Interviewer: What surface of the target does this binder cover?

Designer: A mostly helical face with an adjoining loop, where hydrophobic side chains lie among acidic and basic ones. The target is a putative anti-sigma regulatory factor, a serine/threonine protein kinase from Methanomicrobiaceae, and the binder is a nanobody. All structures and outcomes here are predicted by computation, not measured.

Interviewer: Here are the sequences, each numbered sequentially rather than by an antibody scheme.

Target: MEEVTIDAAISSLPGALSSVTEILGRLGVPEKTVRELELAVDEAVTNIMLHGYTSLEGLIRLSCQRDGDMVRIRIEDEAPPFDPTEVPEPDLGGDADERPIGGLGIHFIRKMTDEIRYERTEGRNILILGKRIKTSDGR

Starting nanobody: DVQLVESGGGLVQPGGSLRLSCAASESTIAYSVMAWYRQGPGEQRELVAVIGPQGYTYYADSVKGRFTISRDNAKNMVYLLMSNLRPEDTAVYYCNRIGGGPWGQGTQVTVSS

Modelled complex:
């Protein structure tokens, strides 16, 4: 399991994404799946940076693992507890200006992945994104 | 906090093309996953296309092969090139960052013969 550690600063995000895509490539993950996971990781980590670490202080640890056909990305931070899977779907048809501050894109993350799991353990948030590798074009 | 202004909509014949533009007030969109959405009459807003900060894209099946999302981070712009338009593409089109805040006014696209 290879790990990437970055500061919670938004300027660190492009480097982190490049590192993740390189690791996924070395794990033999097909390019389509790498792109889908990159978009999901981008959204998930951006949420931690913008909503979890209000002072830009703290670390985010990313690790990638492949087990047969399943690829899992583990995202760990030490921000206050925040379960993105419990965020309500944005009201797409509601009255203007009544929406909460910035939706978290969880529905987009779910669209790009096959599983999402959150745990809170010993002062850490752990988000696990899983995607099944498709071995043919179109799958 | 980021203001997004959509433009470029209009009336077009089936088979025609339009380019939509989304102007952002801040350069922070360079780090964001940006998207176009659309809302037809009486429908919920649906995701159309997505572009990541490094340029990777995703398209809804209904537009794949016909629409192209792009971005110009130096200008704080996101674009949607729509080709081979169909009547079912008629909608108000909105841009936003994924999971983002308030919607703008959008830009109307009407495809009719």
């Amino acid at each position: 399991m290879e790990e990437v550690t970055i500061d919670a600063a938004i300027s660190s995000l492009p480097g982190a994404l490049s590192s993740v895509t390189e690791i996924l490539g070395r794990l033999g993950v097909p390019e389509k799946t790498v792109r889908e996971l990159e978009l999901a990781v981008d959204e998930a980590v951006t949420n931690i940076m913008l909503h979890g670490y209000t002072s830009l202080e703290g670390l985010i640890r990313l690790s990638c693992q492949r087990d047969g056909d399943m690829v899992r990305i583990r995202i760990e931070d030490e921000a206050p507890p925040f379960d993105p899977t419990e965020v309500p779907e944005p009201d797409l048809g509601g009255d203007a200006d009544e929406r909460p501050i910035g939706g978290l894109g969880i529905h987009f993350i779910r669209k790009m992945t096959d599983e999402i799991r959150y745990e809170r353990t010993e002062g850490r948030n752990i988000l696990i994104l899983g995607k099944r590798i498709k071995t043919s074009d179109g799958r | 906090d980021v203001q997004l202004v959509e433009s470029g909509g209009g009336l077009v014949q089936p088979g025609g093309s339009l380019r939509l533009s989304c102007a952002a007030s801040e350069s922070t969109i360079a780090y964001s996953v940006m998207a176009w959405y659309r809302q037809g009459p009486g429908e919920q807003r649906e995701l159309v296309a997505v572009i990541g900060p490094q340029g990777y894209t995703y398209y809804a099946d209904s537009v794949k092969g016909r629409f192209t999302i792009s971005r110009d981070n130096a200008k704080n712009m996101v674009y949607l090139l729509m080709s081979n338009l169909r009547p079912e593409d008629t909608a108000v089109y909105y841009c936003n960052r994924i999971g983002g805040g308030p919607w703008g006014q959008g830009t109307q696209v009407t495809v009719s013969s």

Each swap is made on the best design so far, the parent. What happens in the first trial, G52D in CDR2?

Designer: The modelled interface deteriorates, so the starting design stays the parent. Neither version settles into a reliable position on the target, which leaves no contacts to explain the cost of replacing glycine with a charged side chain.

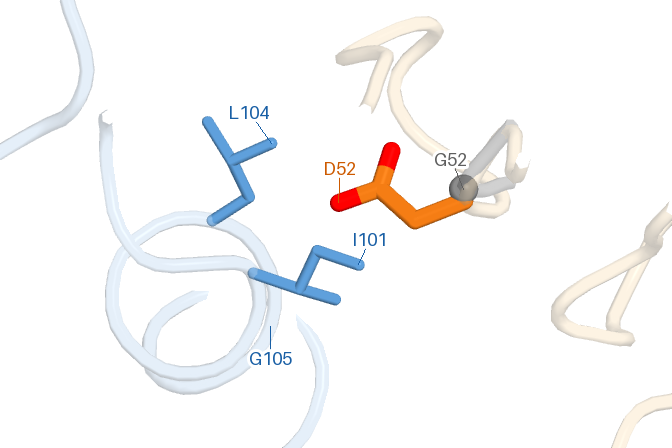
G52D near target Ile101, Leu104 and Gly105, with the old binder laid onto the new pose; close-ups show the old side chain in gray, the new one in orange and target residues in blue. Throughout, dashed lines are the polar contacts of just the one model drawn; the text follows the consensus of the predictions, so the two can differ.

Interviewer: What about S32N, in CDR1?

Designer: The modelled interface is essentially unchanged, and the swap is not kept. A small hydroxyl gives way to a larger amide, but the nanobody's placement is uncertain with either.

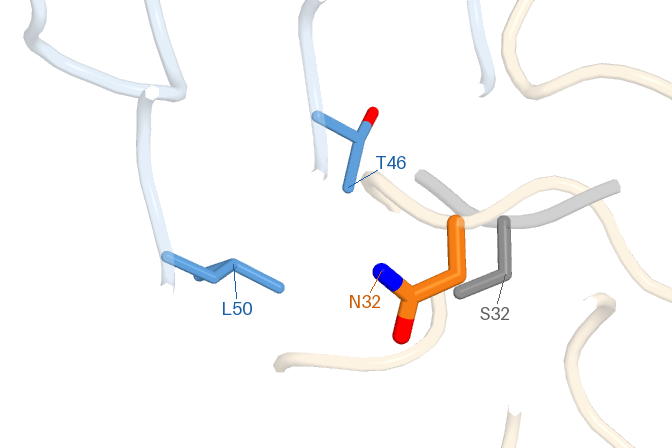
S32N with target Thr46 and Leu50.

Interviewer: And Q54L, in CDR2?

Designer: The modelled interface improves, and this becomes the parent. The nanobody now takes a well-defined position, with its Leu54 against target Leu17 and Glu38. Leucine is close to glutamine in size but has no polar amide, so it probably sits more comfortably beside the target's leucine and the carbon stretch of the glutamate.

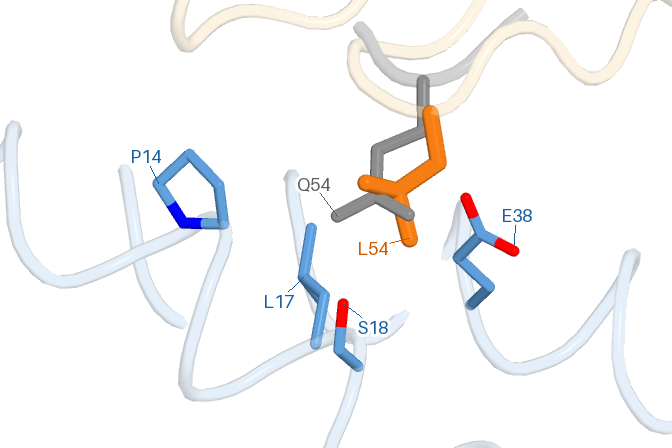
Q54L with target Pro14, Leu17, Ser18 and Glu38.

Interviewer: How does I98L, in CDR3, fare?

Designer: It makes the modelled interface deteriorate. The parent's Ile98 rests against target Glu43 and Phe108, whereas the leucine version has no dependable placement. The two side chains are alike in size and hydrophobicity, so shape seems to matter, perhaps through isoleucine's branch next to the backbone.

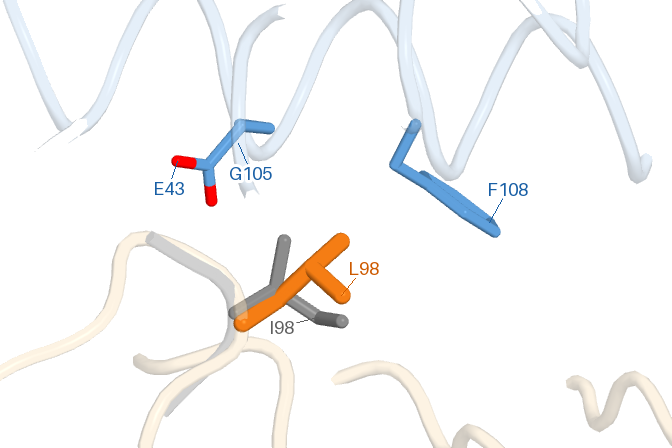
I98L with target Glu43, Gly105 and Phe108.

Interviewer: What does Y56N do in CDR2?

Designer: The modelled interface deteriorates, and tyrosine stays. The binder's Tyr56 lies against target Arg35 and Leu39, and with asparagine the docking becomes uncertain. A broad ring can cover both a leucine and the long arm of an arginine, which a short amide probably cannot.

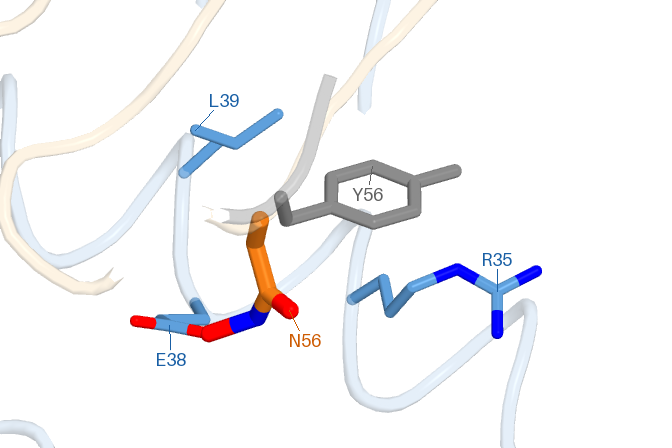
Y56N with target Arg35, Glu38 and Leu39.

Interviewer: Back at binder position 52, what comes of G52S?

Designer: With serine, too, the modelled interface deteriorates. The parent's Gly52 only grazes target Leu39, and the variant loses its defined position. Since aspartate also does worse than glycine, I infer that this spot has little room or needs glycine's backbone freedom.

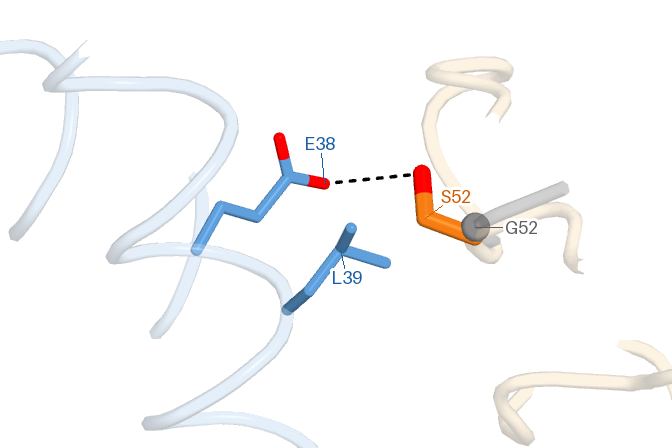
G52S with target Glu38 and Leu39.

Interviewer: And Y31W, in CDR1?

Designer: The modelled interface deteriorates. The binder's Tyr31 nestles against target Ile10, Ser11 and Pro14, while tryptophan yields no trustworthy arrangement. The larger double ring may fit this patch poorly, or the hydroxyl may be missed.

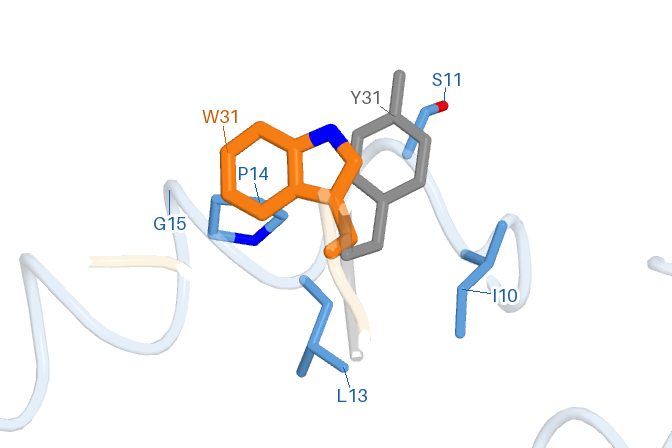
G15 aside, Y31W is shown with target Ile10, Ser11, Leu13 and Pro14, the variant laid onto the parent's pose.

Interviewer: What is the result of G99Y, in CDR3?

Designer: The modelled interface deteriorates sharply. The binder's Gly99 brushes target Glu43, Gly102, Leu104 and Gly105, and with tyrosine the complex is no longer well defined. Glycine lets two backbones approach closely, and a bulky ring plausibly prevents that.

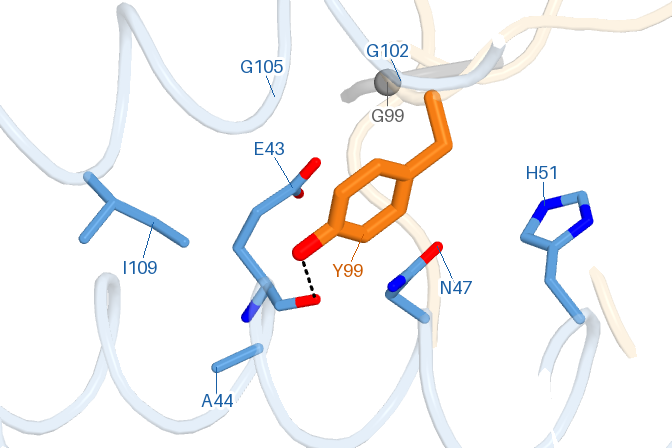
G99Y with target Glu43, Asn47, His51, Gly102, Gly105 and Ile109.

Interviewer: How about V50I, in CDR2?

Designer: That brings a large deterioration of the modelled interface. The parent's Val50 meets target Phe108, but the isoleucine version cannot be placed reliably. The swap adds only a methylene group, which suggests that this hydrophobic contact is already snug.

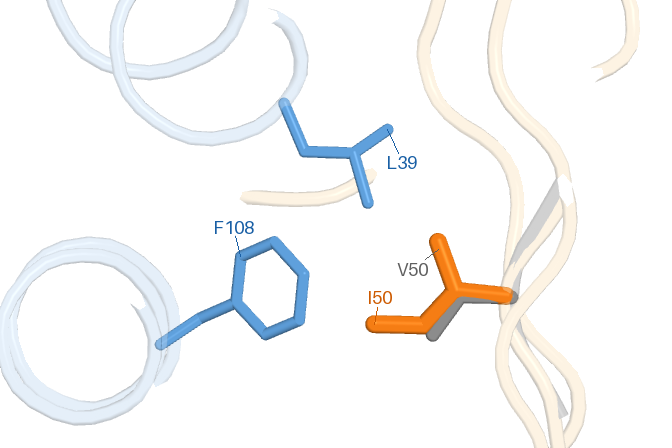
V50I with target Leu39 and Phe108, the variant laid onto the parent's pose.

Interviewer: What happens with R97Y, in CDR3?

Designer: The modelled interface deteriorates. In the parent, Arg97 forms a salt bridge with target Glu43. Tyrosine has no positive charge to offer that carboxylate, which may be why the variant's position becomes uncertain.

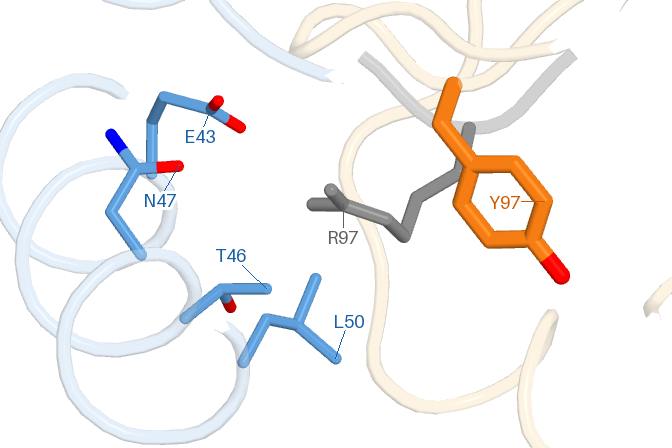
R97Y with target Glu43, Thr46, Asn47 and Leu50.

Interviewer: Returning to binder position 54, what does L54P do?

Designer: The modelled interface deteriorates greatly. Leucine's contact with target Leu17 and Glu38 gives way to an unsettled complex. Proline is nonpolar too, but it reaches less far and constrains the backbone, and either could be responsible.

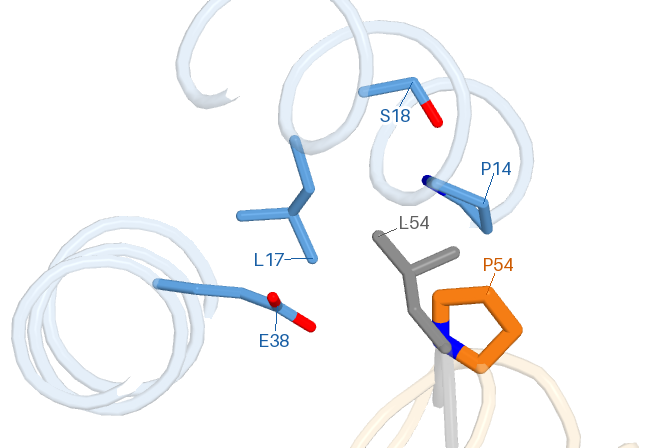
L54P with target Pro14, Leu17, Ser18 and Glu38, the variant laid onto the parent's pose.

Interviewer: And L54F?

Designer: Again the modelled interface deteriorates by a wide margin, so Leu54 stays. Phenylalanine gives no credible arrangement to replace leucine's fit against target Leu17 and Glu38. Taken with glutamine and proline, this suggests a preference for a medium-sized aliphatic side chain, with hydrophobicity alone falling short.

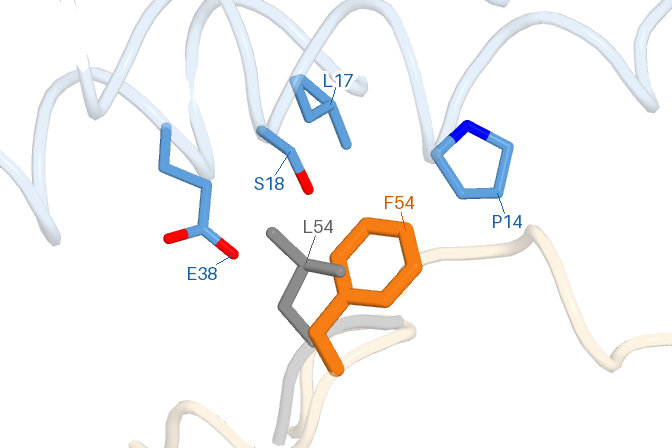
L54F with target Pro14, Leu17, Ser18 and Glu38, the variant laid onto the parent's pose.

Interviewer: What about G99D, in CDR3?

Designer: The modelled interface deteriorates severely. Glycine's light contact with target Glu43 and the stretch around Gly102 is replaced by no clear binding mode. Repulsion between aspartate and that glutamate could contribute, as could simple crowding.

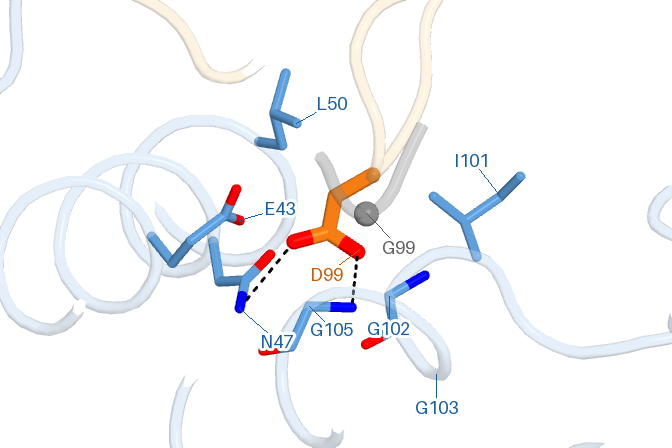
G99D with target Glu43, Asn47, Leu50, Ile101, Gly102, Gly103 and Gly105.

Interviewer: How does G99Q compare with the parent?

Designer: Here as well the modelled interface deteriorates steeply, and the placement is unreliable. Glutamine is neutral and flexible, so charge cannot be the whole story. Aromatic, acidic and amide side chains all do badly, pointing to a shortage of space near target Glu43 and Gly105, or to a loop shape that needs glycine.

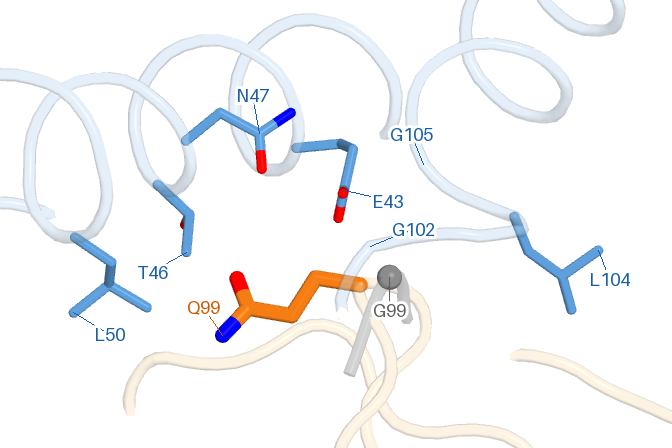
G99Q with target Glu43, Thr46, Asn47, Leu50, Gly102, Leu104 and Gly105.

Interviewer: What comes of P53T, in CDR2?

Designer: The modelled interface improves greatly, and the swap joins Q54L in the new parent. The binder's Pro53 leans on target Leu17 and Asp42. Thr53 keeps the Leu17 contact, reaches target Leu13, and hydrogen bonds to Asp42 through both backbone and side chain. Proline has neither a backbone NH nor a hydroxyl, so giving the carboxylate these partners probably explains much of the gain.

Other contacts shift too. The binder's Val33 trades target Leu39 for Glu43, its Leu54 trades target Glu38 for Pro14, and its Tyr58 picks up target Phe108.

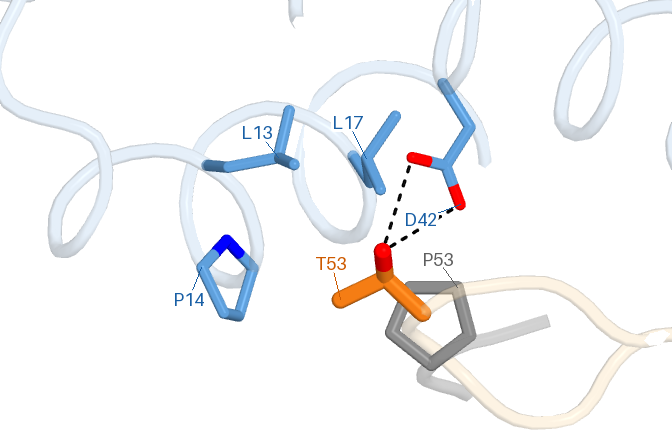
P53T with target Leu13, Pro14, Leu17 and Asp42.

Interviewer: And G101I, in CDR3?

Designer: The modelled interface holds about level, and the parent is retained. The binder's Gly101 has no consistent contact with the target. Isoleucine just skims target Pro100, while the binder's Tyr58 loses its contact with target Phe108. The added bulk seems tolerated but brings no clear benefit.

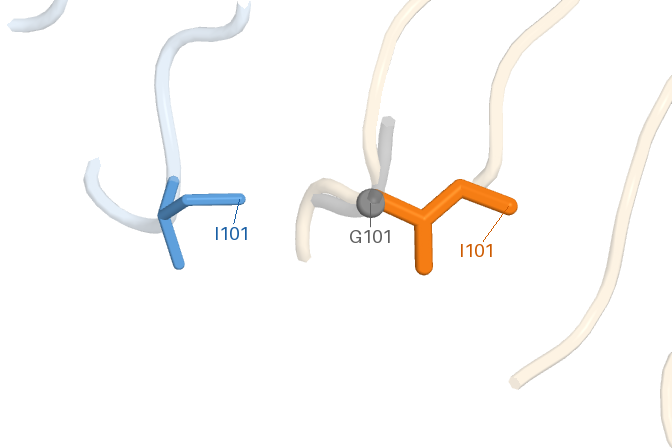
The binder's G101I swap with target Ile101.

Interviewer: Which design comes out best overall?

Designer: Q54L+P53T. Its modelled interface improves greatly over the start and is predicted with confidence, though whether it really binds is unknown.

Its sequence is: DVQLVESGGGLVQPGGSLRLSCAASESTIAYSVMAWYRQGPGEQRELVAVIGTLGYTYYADSVKGRFTISRDNAKNMVYLLMSNLRPEDTAVYYCNRIGGGPWGQGTQVTVSS

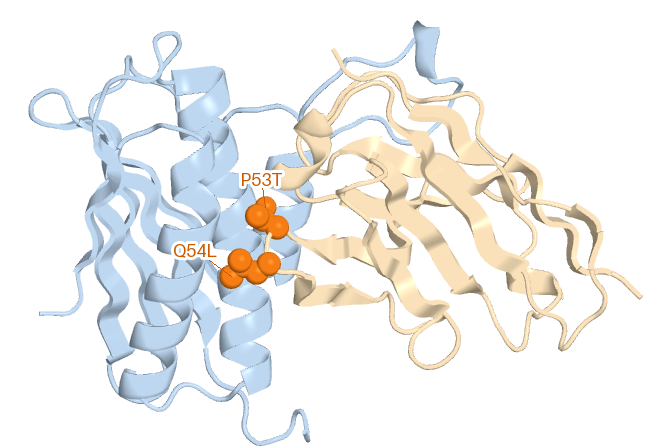
The whole final complex, with the target in pale blue, the binder in pale orange and the side chains changed by Q54L+P53T as orange spheres.

Interviewer: So what does this target want from a binder?

Designer: The predictions favor hydrogen bond donors for target Asp42 next to well-fitted hydrophobic cover for target Leu13, Pro14 and Leu17. The binder's Thr53 and Leu54 supply these. They also favor tyrosine at binder position 31, over target Ile10, Ser11 and Pro14, and at 56, along target Arg35, Glu38 and Leu39. Target Phe108 suits the beta-branched shapes of the binder's Val50 and Ile98. At binder position 97, arginine is preferred to tyrosine, though its salt bridge is seen in an earlier parent and is not among the final design's main contacts.

Several binder residues contribute without being tested by a swap. Val33 meets target Asp42 and Glu43, Tyr58 covers target Phe108, Lys111 and Met112, and Pro102 meets target Ile101. From the framework, Tyr37 touches target Leu104, Leu47 touches target Phe108, and Arg45 makes a backbone hydrogen bond with target Leu92.

The predictions favor keeping glycine at binder positions 52 and 99. They argue against extra bulk at 31 and 50, a short amide at 56, shifted branching at 98, and glutamine, proline or phenylalanine at 54. On this surface, even a chemically conservative swap can be costly in the models when it changes a side chain's shape.